Editing a nanobody against a bacterial lipocalin-like protein

The target was a lipocalin-like domain-containing protein from Roseiarcaceae bacterium H3SJ34-1, possibly just one domain of it. The site spanned several strands, their neighboring loops and a helical tryptophan.

Target sequence: MGQDSSLRARFYGTWKLIGVDRMDPASGDKLGAGAVQTGFICYTDESRVMVLICRQEPDGSEPVFTSYAGSWHIEGDAVIHTVEMATRKPWVGTRQVRHFTFEGNRLILTPPTSHDFNHNKITQRSLTWEKVSQAR

Starting nanobody: QVQLVESGGGLVQAGGSLRLSCAASGSISDLYELGWYRQAPGKQREVVATSRSGGSINYADSVKGRFTISRDNDKNTVDLQMNNLKPEDTADYYCRAADLPDPDFPTYYWGQGTQVTVSS

In silico complex, binder last:
């Protein structure tokens, strides 16, 4: 199963994080405001991916930066980030699965659901990315 | 998964000292961040002091020079020594552990809190 070269090309470039939606996957209810998140993701035609996300909690704590780099490829309706370098050692060597949807100049990436141990609750996140305008 | 239990709160006169202790159910040496937070009545919870895995320690400006955060990996405790207490330090104090098992979603563990009251 080869990669669709026209689909791959839709990923190329630098994308800015413009929104994060959190929801209860069982009920579909949107969850309230949390940390402010900003970030960039870059996909290259050499199959390189680079991610930087800054999370700022509203409690005055120092920002948390999460970053990784590695390779990427498409598997069906998901983009796979294979992590080679990261700010946290346990992420190295992992496959970060992101289901994707394109909407105009926006890319919606949906990671797997996650467990909120403090509330014993599964949450779903969708990250909305917008391509950075390029100079002519 | 980590469980946290705070102790050491109480009533103290202004200018006095208290030592808060946070006992963890497992090893704290590998967690991304350990910290103390506080919440006064009618206010948002705010950071007091944090200790990150790379050795970085940060204090809120309002407590700098008066409070000291410390770890004991053998006892699995993180303590907050509070000196020269002021009435403005009156709050519920919470221990928090943070881990980053997932690049997209940090995991936070909170204690249930201990009350500190500083009388004038």
């Amino acid at each position: 199963m080869g990669q669709d070269s026209s689909l791959r090309a839709r990923f190329y470039g630098t994308w800015k994080l413009i929104g994060v939606d959190r929801m209860d996957p069982a009920s579909g209810d949107k969850l309230g405001a949390g940390a402010v998140q900003t970030g960039f993701i870059c996909y290259t035609d050499e199959s390189r991916v680079m991610v930087l996300i800054c999370r700022q909690e509203p409690d005055g704590s120092e920002p948390v930066f999460t970053s990784y780099a590695g390779s990427w490829h498409i598997e069906g309706d998901a983009v796979i980030h294979t992590v080679e370098m990261a700010t946290r050692k346990p992420w190295v060597g992992t496959r970060q699965v992101r289901h994707f949807t394109f909407e105009g100049n926006r890319l919606i990436l949906t990671p797997p659901t996650s467990h909120d141990f403090n509330h014993n609750k599964i949450t779903q996140r969708s990250l909305t990315w917008e391509k950075v305008s390029q100079a002519r | 998964q980590v469980q946290l239990v705070e102790s050491g709160g109480g009533l103290v006169q202004a200018g006095g000292s208290l030592r808060l202790s946070c006992a963890a159910s497992g090893s704290i040496s590998d967690l991304y961040e350990l910290g103390w937070y506080r919440q006064a009545p009618g206010k948002q919870r705010e950071v007091v002091a944090t200790s990150r895995s790379g050795g970085s320690i940060n204090y809120a400006d309002s407590v700098k020079g008066r409070f000291t955060i410390s770890r004991d990996n053998d006892k699995n405790t993180v303590d907050l020594q509070m000196n020269n207490l002021k009435p403005e330090d009156t709050a519920d104090y919470y221990c928090r552990a943070a881990d980053l098992p997932d690049p997209d979603f940090p995991t936070y563990y909170w204690g249930q809190g201990t009350q500190v009251t500083v009388s004038s």

All structures and binding outcomes here were predicted by computation, and none came from an assay. A script made each variant by editing the parent, the best design so far. Edited residues always belong to the nanobody, and numbering is sequential along each chain.

The first variant combined p.Pro101Leu and p.Pro106Trp in CDR3, the third binding loop. Pro101 had grazed target Trp91, and Pro106 had rested against target Arg55. Computed binding went down. No reliable pose emerged, perhaps because losing both prolines loosened the loop.

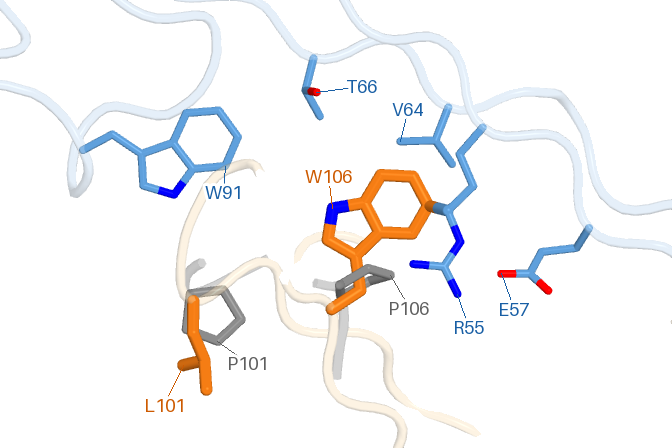
Edits p.Pro101Leu and p.Pro106Trp are shown with target Arg55 and Trp91, old side chains in gray, new in orange and target residues in blue. Each close-up shows one of several predicted models, with close polar atoms joined by dashes; the text counts only contacts that most of the models share.

Next came p.Pro103Arg and p.Tyr108Ser. Pro103 had lain against target Tyr68, Trp91 and Gln96, its backbone hydrogen-bonded to Thr66, while Tyr108 had bonded to target Glu57 and Asn118. The pair was computed to be strongly unfavorable. The complex could not be placed confidently; arginine may have fitted proline's partly aromatic niche poorly.

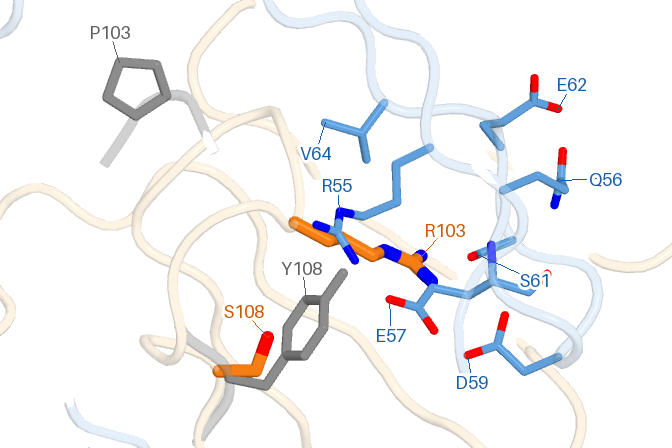
Edits p.Pro103Arg and p.Tyr108Ser are laid onto the parent's pose, with target Arg55 and Glu57.

Another variant carried p.Arg52Ser, p.Pro103Leu and p.Asp104Lys. Arg52 had hydrogen-bonded to the target backbone at Glu62 and Pro63, Pro103 had filled its niche, and Asp104 had formed a salt bridge with target Arg98. Computed binding fell sharply, leaving no dependable pose. Lysine facing arginine plausibly contributed repulsion.

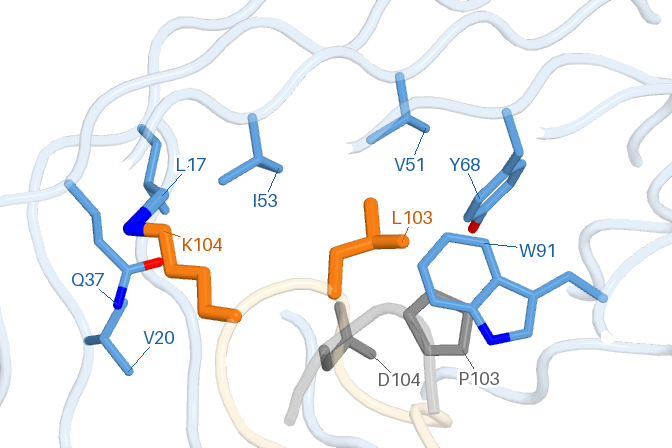
Edits p.Pro103Leu and p.Asp104Lys appear with target Gln37, Tyr68 and Trp91.

The edits p.Pro101Tyr, p.Asp104Thr and p.Phe105Tyr replaced residues that had met target Trp91, Arg98 and Arg125, respectively. Computed binding stayed about level, and the parent was kept. Thr104 lacked the salt bridge, but hydrogen bonds from Tyr101's backbone to target Trp91 and from Tyr105 to target Arg55 may have compensated.

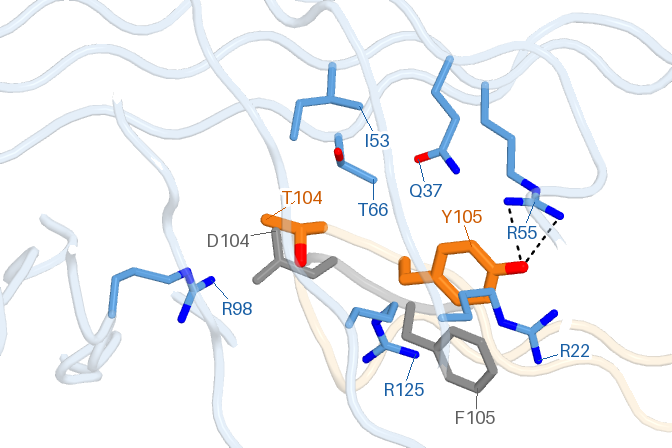
Edits p.Asp104Thr and p.Phe105Tyr appear with target Arg55, Arg98 and Arg125.

Then p.Ser53Glu was paired with p.Phe105Tyr. Ser53, in CDR2, had just reached target Arg88, and Phe105 had leaned on target Arg125. The pair was expected to enhance affinity, and this variant became the parent. Glu53 formed a salt bridge with target Arg88, while Tyr105 lay against target Arg55 and Arg125. Either gain could have been responsible.

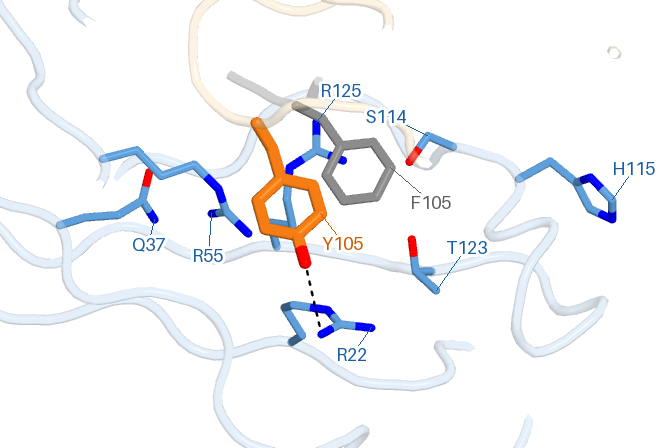
Edit p.Phe105Tyr appears with target Arg55 and Arg125.

On this parent, p.Asn58Ser and p.Tyr108Ser shortened side chains that had touched target Glu62 and Glu57, respectively. Computed binding dropped steeply. No trustworthy pose remained, so lost contact with these acidic residues was only a possible cause.

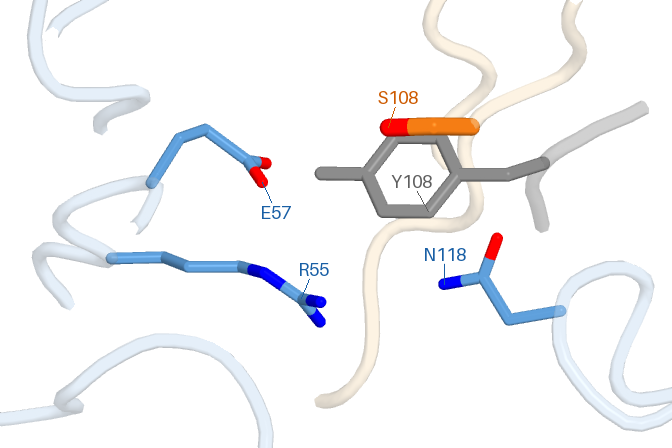
Edit p.Tyr108Ser is drawn with target Arg55, Glu57 and Asn118.

The next set was p.Asp99Pro, p.Pro106Gln and p.Tyr108Leu. Asp99 had paired its charge with target Arg88, Pro106 had met target Arg55, and Tyr108 had bonded to target Glu57. The set was expected to reduce affinity greatly. The pose was uncertain, though a new proline could have distorted CDR3.

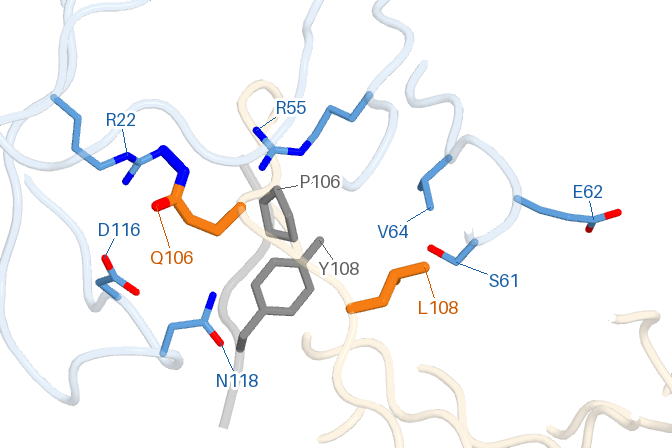
Edits p.Pro106Gln and p.Tyr108Leu appear with target Arg55, Val64 and Asn118.

With p.Pro103Thr and p.Tyr108Leu, the proline beside target Trp91 and the tyrosine bonded to target Glu57 changed together again. This was computed to be highly unfavorable and gave no reliable structure. Both rings may have supplied shapes that branched side chains could not match.

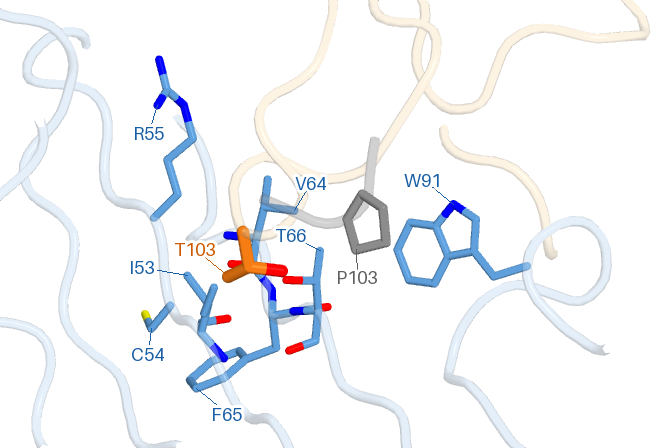
Edit p.Pro103Thr is laid onto the parent's pose, with target Thr66 and Trp91.

A further variant joined p.Arg52Ser, p.Pro101Gly and p.Pro103Leu. Arg52 had held the target backbone, Pro101 had brushed target Arg88 and Trp91, and Pro103 had occupied its niche. Computed binding went far down, with no settled pose. Trading prolines for more flexible residues probably made the loop harder to order.

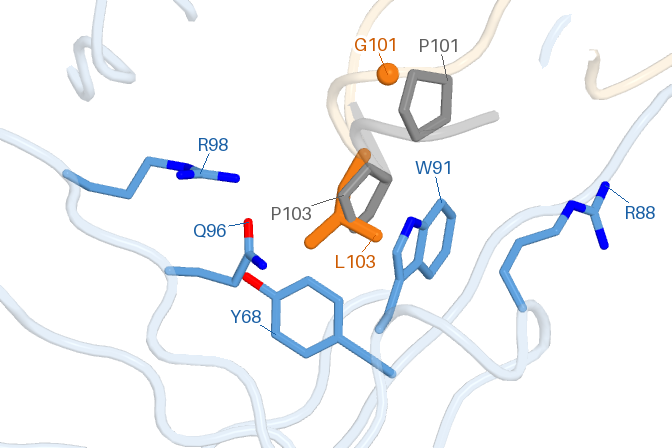
Edits p.Pro101Gly and p.Pro103Leu appear with target Tyr68, Trp91 and Gln96.

The adjacent edits p.Tyr105Thr and p.Pro106Leu followed. Both old residues had pressed against target Arg55, and Tyr105 also against target Arg125. Computed binding went up, and both edits were carried forward. Leu106 reached target Val64 as well as Arg55, whereas Thr105 only skimmed target Ser114 and Arg125. Binder Glu53 and Asp104 gained packing against target Arg88 and Pro111, respectively. The added packing may have outweighed losses that included binder Asp102's salt bridge to target Arg98.

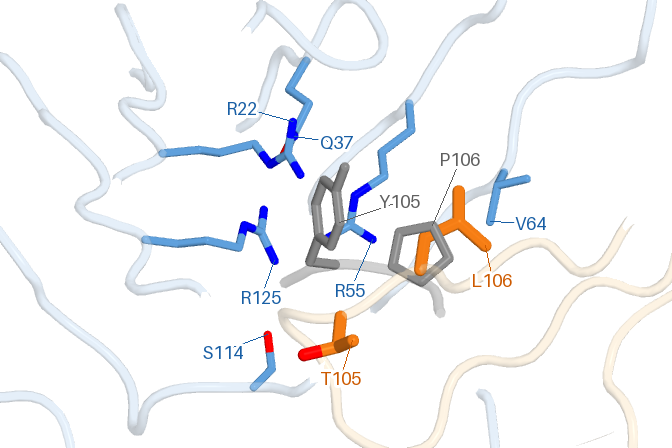
Edits p.Tyr105Thr and p.Pro106Leu are drawn with target Arg55, Val64 and Arg125.

Next were p.Asp30Glu, p.Arg96Ile and p.Leu106Met. Asp30, in CDR1, had made a backbone hydrogen bond to target Arg88, Arg96 had grazed target Asp59, and Leu106 had contacted target Arg55 and Val64. The trio was computed to be very unfavorable. Without a credible pose, the contacts offered no explanation.

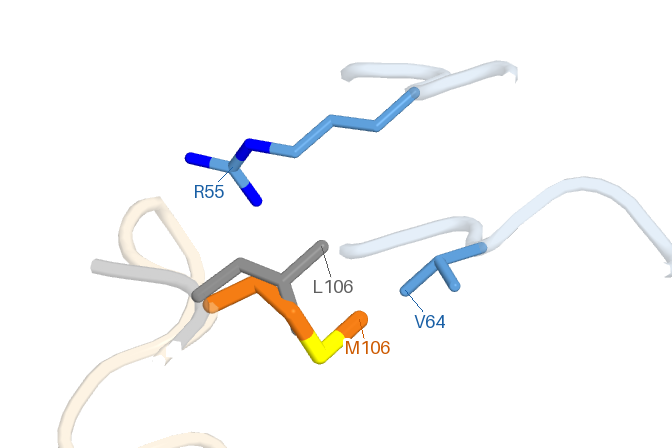
Edit p.Leu106Met is laid onto the parent's pose, with target Arg55 and Val64.

Another variant brought p.Leu100Phe, p.Asp102Asn and p.Leu106Pro. Leu100 had nestled among target Val64, Arg88 and Trp91, Asp102 had lightly touched target Trp91 and Gln96, and Leu106 had spanned target Arg55 and Val64. The combination was computed to be favorable and became the parent. Phe100 kept leucine's partners, Asn102 stayed peripheral, and Pro106 retained target Arg55. Binder Pro103 gained a backbone bond to target Arg55, while binder Tyr108 let go of target Glu57. The aromatic ring may have filled its space better, although no edit was isolated.

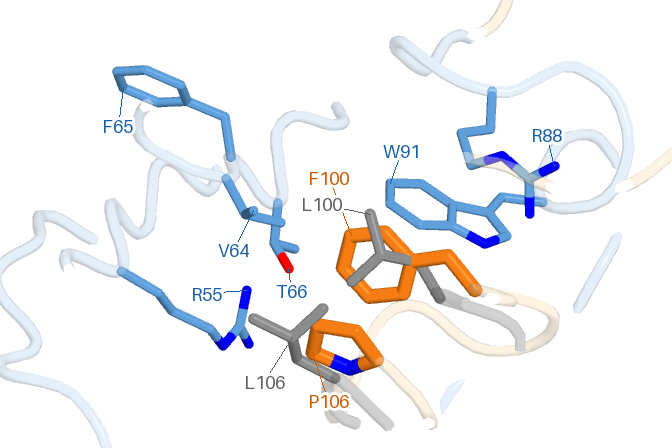
Edits p.Leu100Phe and p.Leu106Pro appear with target Arg55, Val64, Arg88 and Trp91.

Then p.Asn58Tyr and p.Phe100Leu altered the asparagine against target Glu62 and the ring among target Val64, Arg88 and Trp91. They were expected to reduce affinity substantially. Tyr58 still met target Glu62, but Leu100 no longer packed against target Val64, suggesting a looser fit for the smaller side chain.

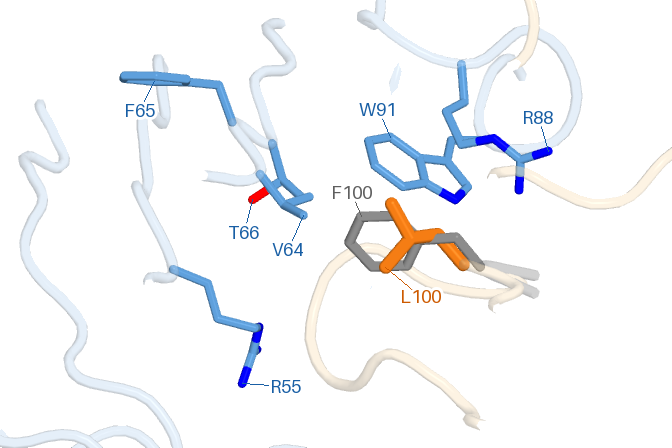
Edit p.Phe100Leu is drawn with target Val64, Arg88 and Trp91.

In CDR2, p.Arg52Ser and p.Asn58Lys replaced residues that had both engaged target Glu62. Computed binding fell markedly. Lys58 made a salt bridge to that glutamate, but Ser52 found no lasting partner, and binder Val47 lost its backbone bond to target Asp59. The new charge pair apparently could not replace a grip on the target's backbone.

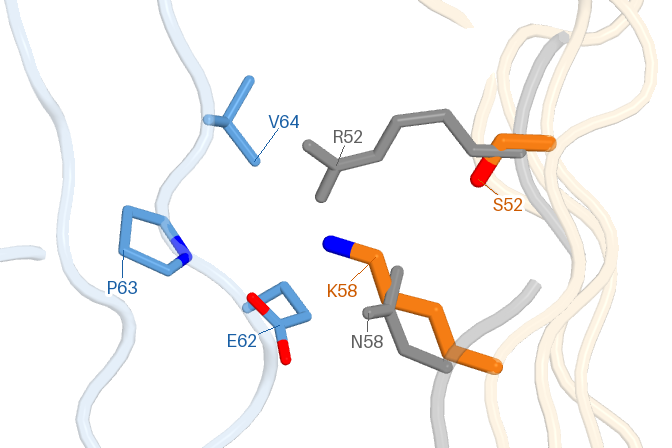
Edits p.Arg52Ser and p.Asn58Lys appear with target Glu62, Pro63 and Val64.

The edits p.Pro103Asp and p.Asp104Glu changed the proline against target Tyr68, Trp91 and Gln96 and the aspartate paired with target Arg98. The result was computed to be strongly unfavorable. Asp103 formed salt bridges with target Arg98 and Arg125, and Glu104 with the latter. The original packing and backbone bonds vanished, however, and had probably mattered more than extra charge.

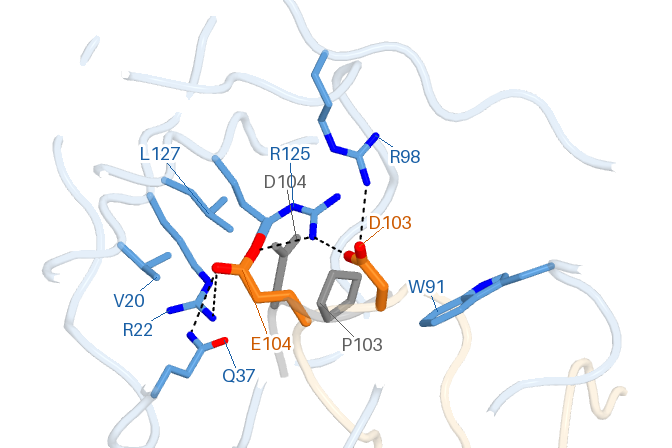
Edits p.Pro103Asp and p.Asp104Glu appear with target Arg98 and Arg125, the parent laid onto the new pose.

After that came p.Asp30Tyr, p.Tyr32Glu and p.Phe100Leu. Asp30 had brushed target Arg88, while Tyr32 and Phe100 had both covered target Val64 and Arg88. Computed binding went down a long way. The pose was unresolved, but removing both rings from one patch was a plausible cause.

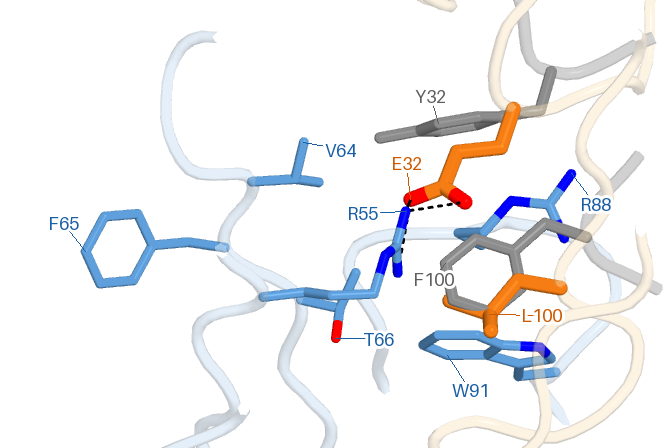
Edits p.Tyr32Glu and p.Phe100Leu are drawn with target Val64, Arg88 and Trp91.

Another set comprised p.Asp30Gly, p.Asp104Glu and p.Tyr108Leu. Asp30 and Tyr108 had made only glancing contacts, whereas Asp104 had bonded to target Arg55, Arg98 and Arg125. The set was expected to reduce affinity severely. Glu104 kept the salt bridge to target Arg98 but lost the backbone bonds, and binder Pro103 lost some contacts too. Gly30's backbone bonded to target Arg88, and Leu108 remained marginal. The longer acid may have displaced the loop.

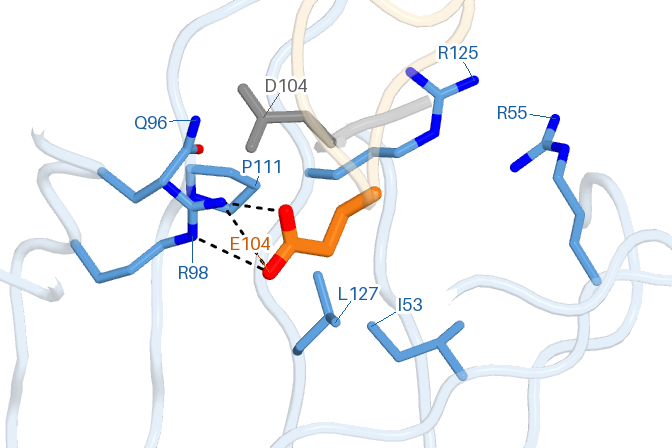
Edit p.Asp104Glu appears with target Ile53, Arg98, Pro111 and Leu127.

The pair p.Phe100Leu and p.Thr105Ser trimmed the ring beside target Val64 and the threonine resting on target Arg125. Computed binding dropped heavily. Leu100 lost the packing against target Val64, Ser105 only grazed target Ser114 and Arg125, and several CDR3 backbone bonds disappeared. The smaller residues probably supported the loop less well.

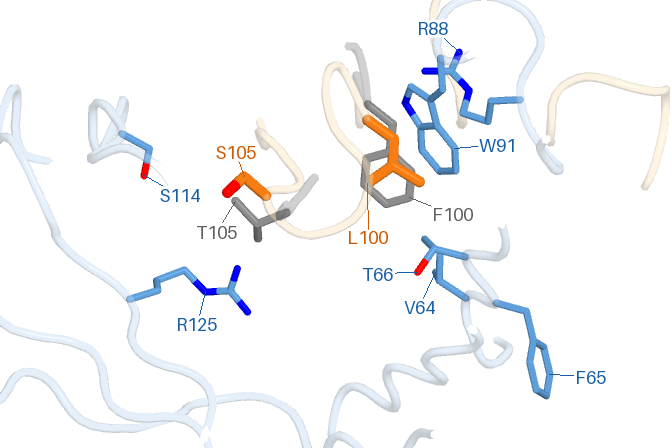
Edits p.Phe100Leu and p.Thr105Ser appear with target Val64, Trp91 and Arg125.

The best design overall carried p.Ser53Glu, p.Leu100Phe, p.Asp102Asn and p.Phe105Thr relative to the start. Its computed binding was far better, and its interface was predicted with confidence.

Final nanobody: QVQLVESGGGLVQAGGSLRLSCAASGSISDLYELGWYRQAPGKQREVVATSREGGSINYADSVKGRFTISRDNDKNTVDLQMNNLKPEDTADYYCRAADFPNPDTPTYYWGQGTQVTVSS

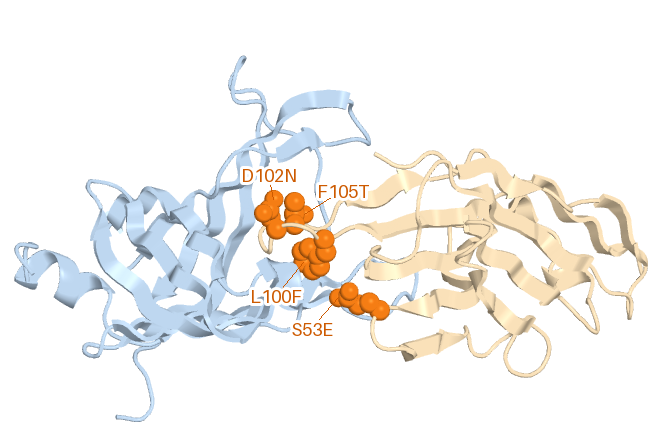
The final complex shows the target in pale blue, the nanobody in pale orange and side chains differing from the start as orange spheres.

The predictions favored a closely fitted CDR3, although edits always came in groups, so individual preferences remained inferences. On the binder, that meant an aromatic ring at 100 against target Val64, Arg88 and Trp91, proline at 103 beside target Tyr68 and Trp91, and a short acid at 104 facing target Arg98. Binder positions 105 and 106 allowed more variety, ending as threonine and proline against target arginines.

Outside CDR3, the favored binder placed Tyr32 and an acidic Glu53 against target Arg88, while its Val47, Arg52 and Asn58 held the target loop from Asp59 to Pro63. The predictions argued against replacing binder Pro103, Arg52 or Tyr108, though the tyrosine's faint final contacts did not explain why. They also disfavored shrinking binder Phe100, lengthening Asp104 or reversing its charge, and gaining salt bridges at the cost of packing and backbone hydrogen bonds.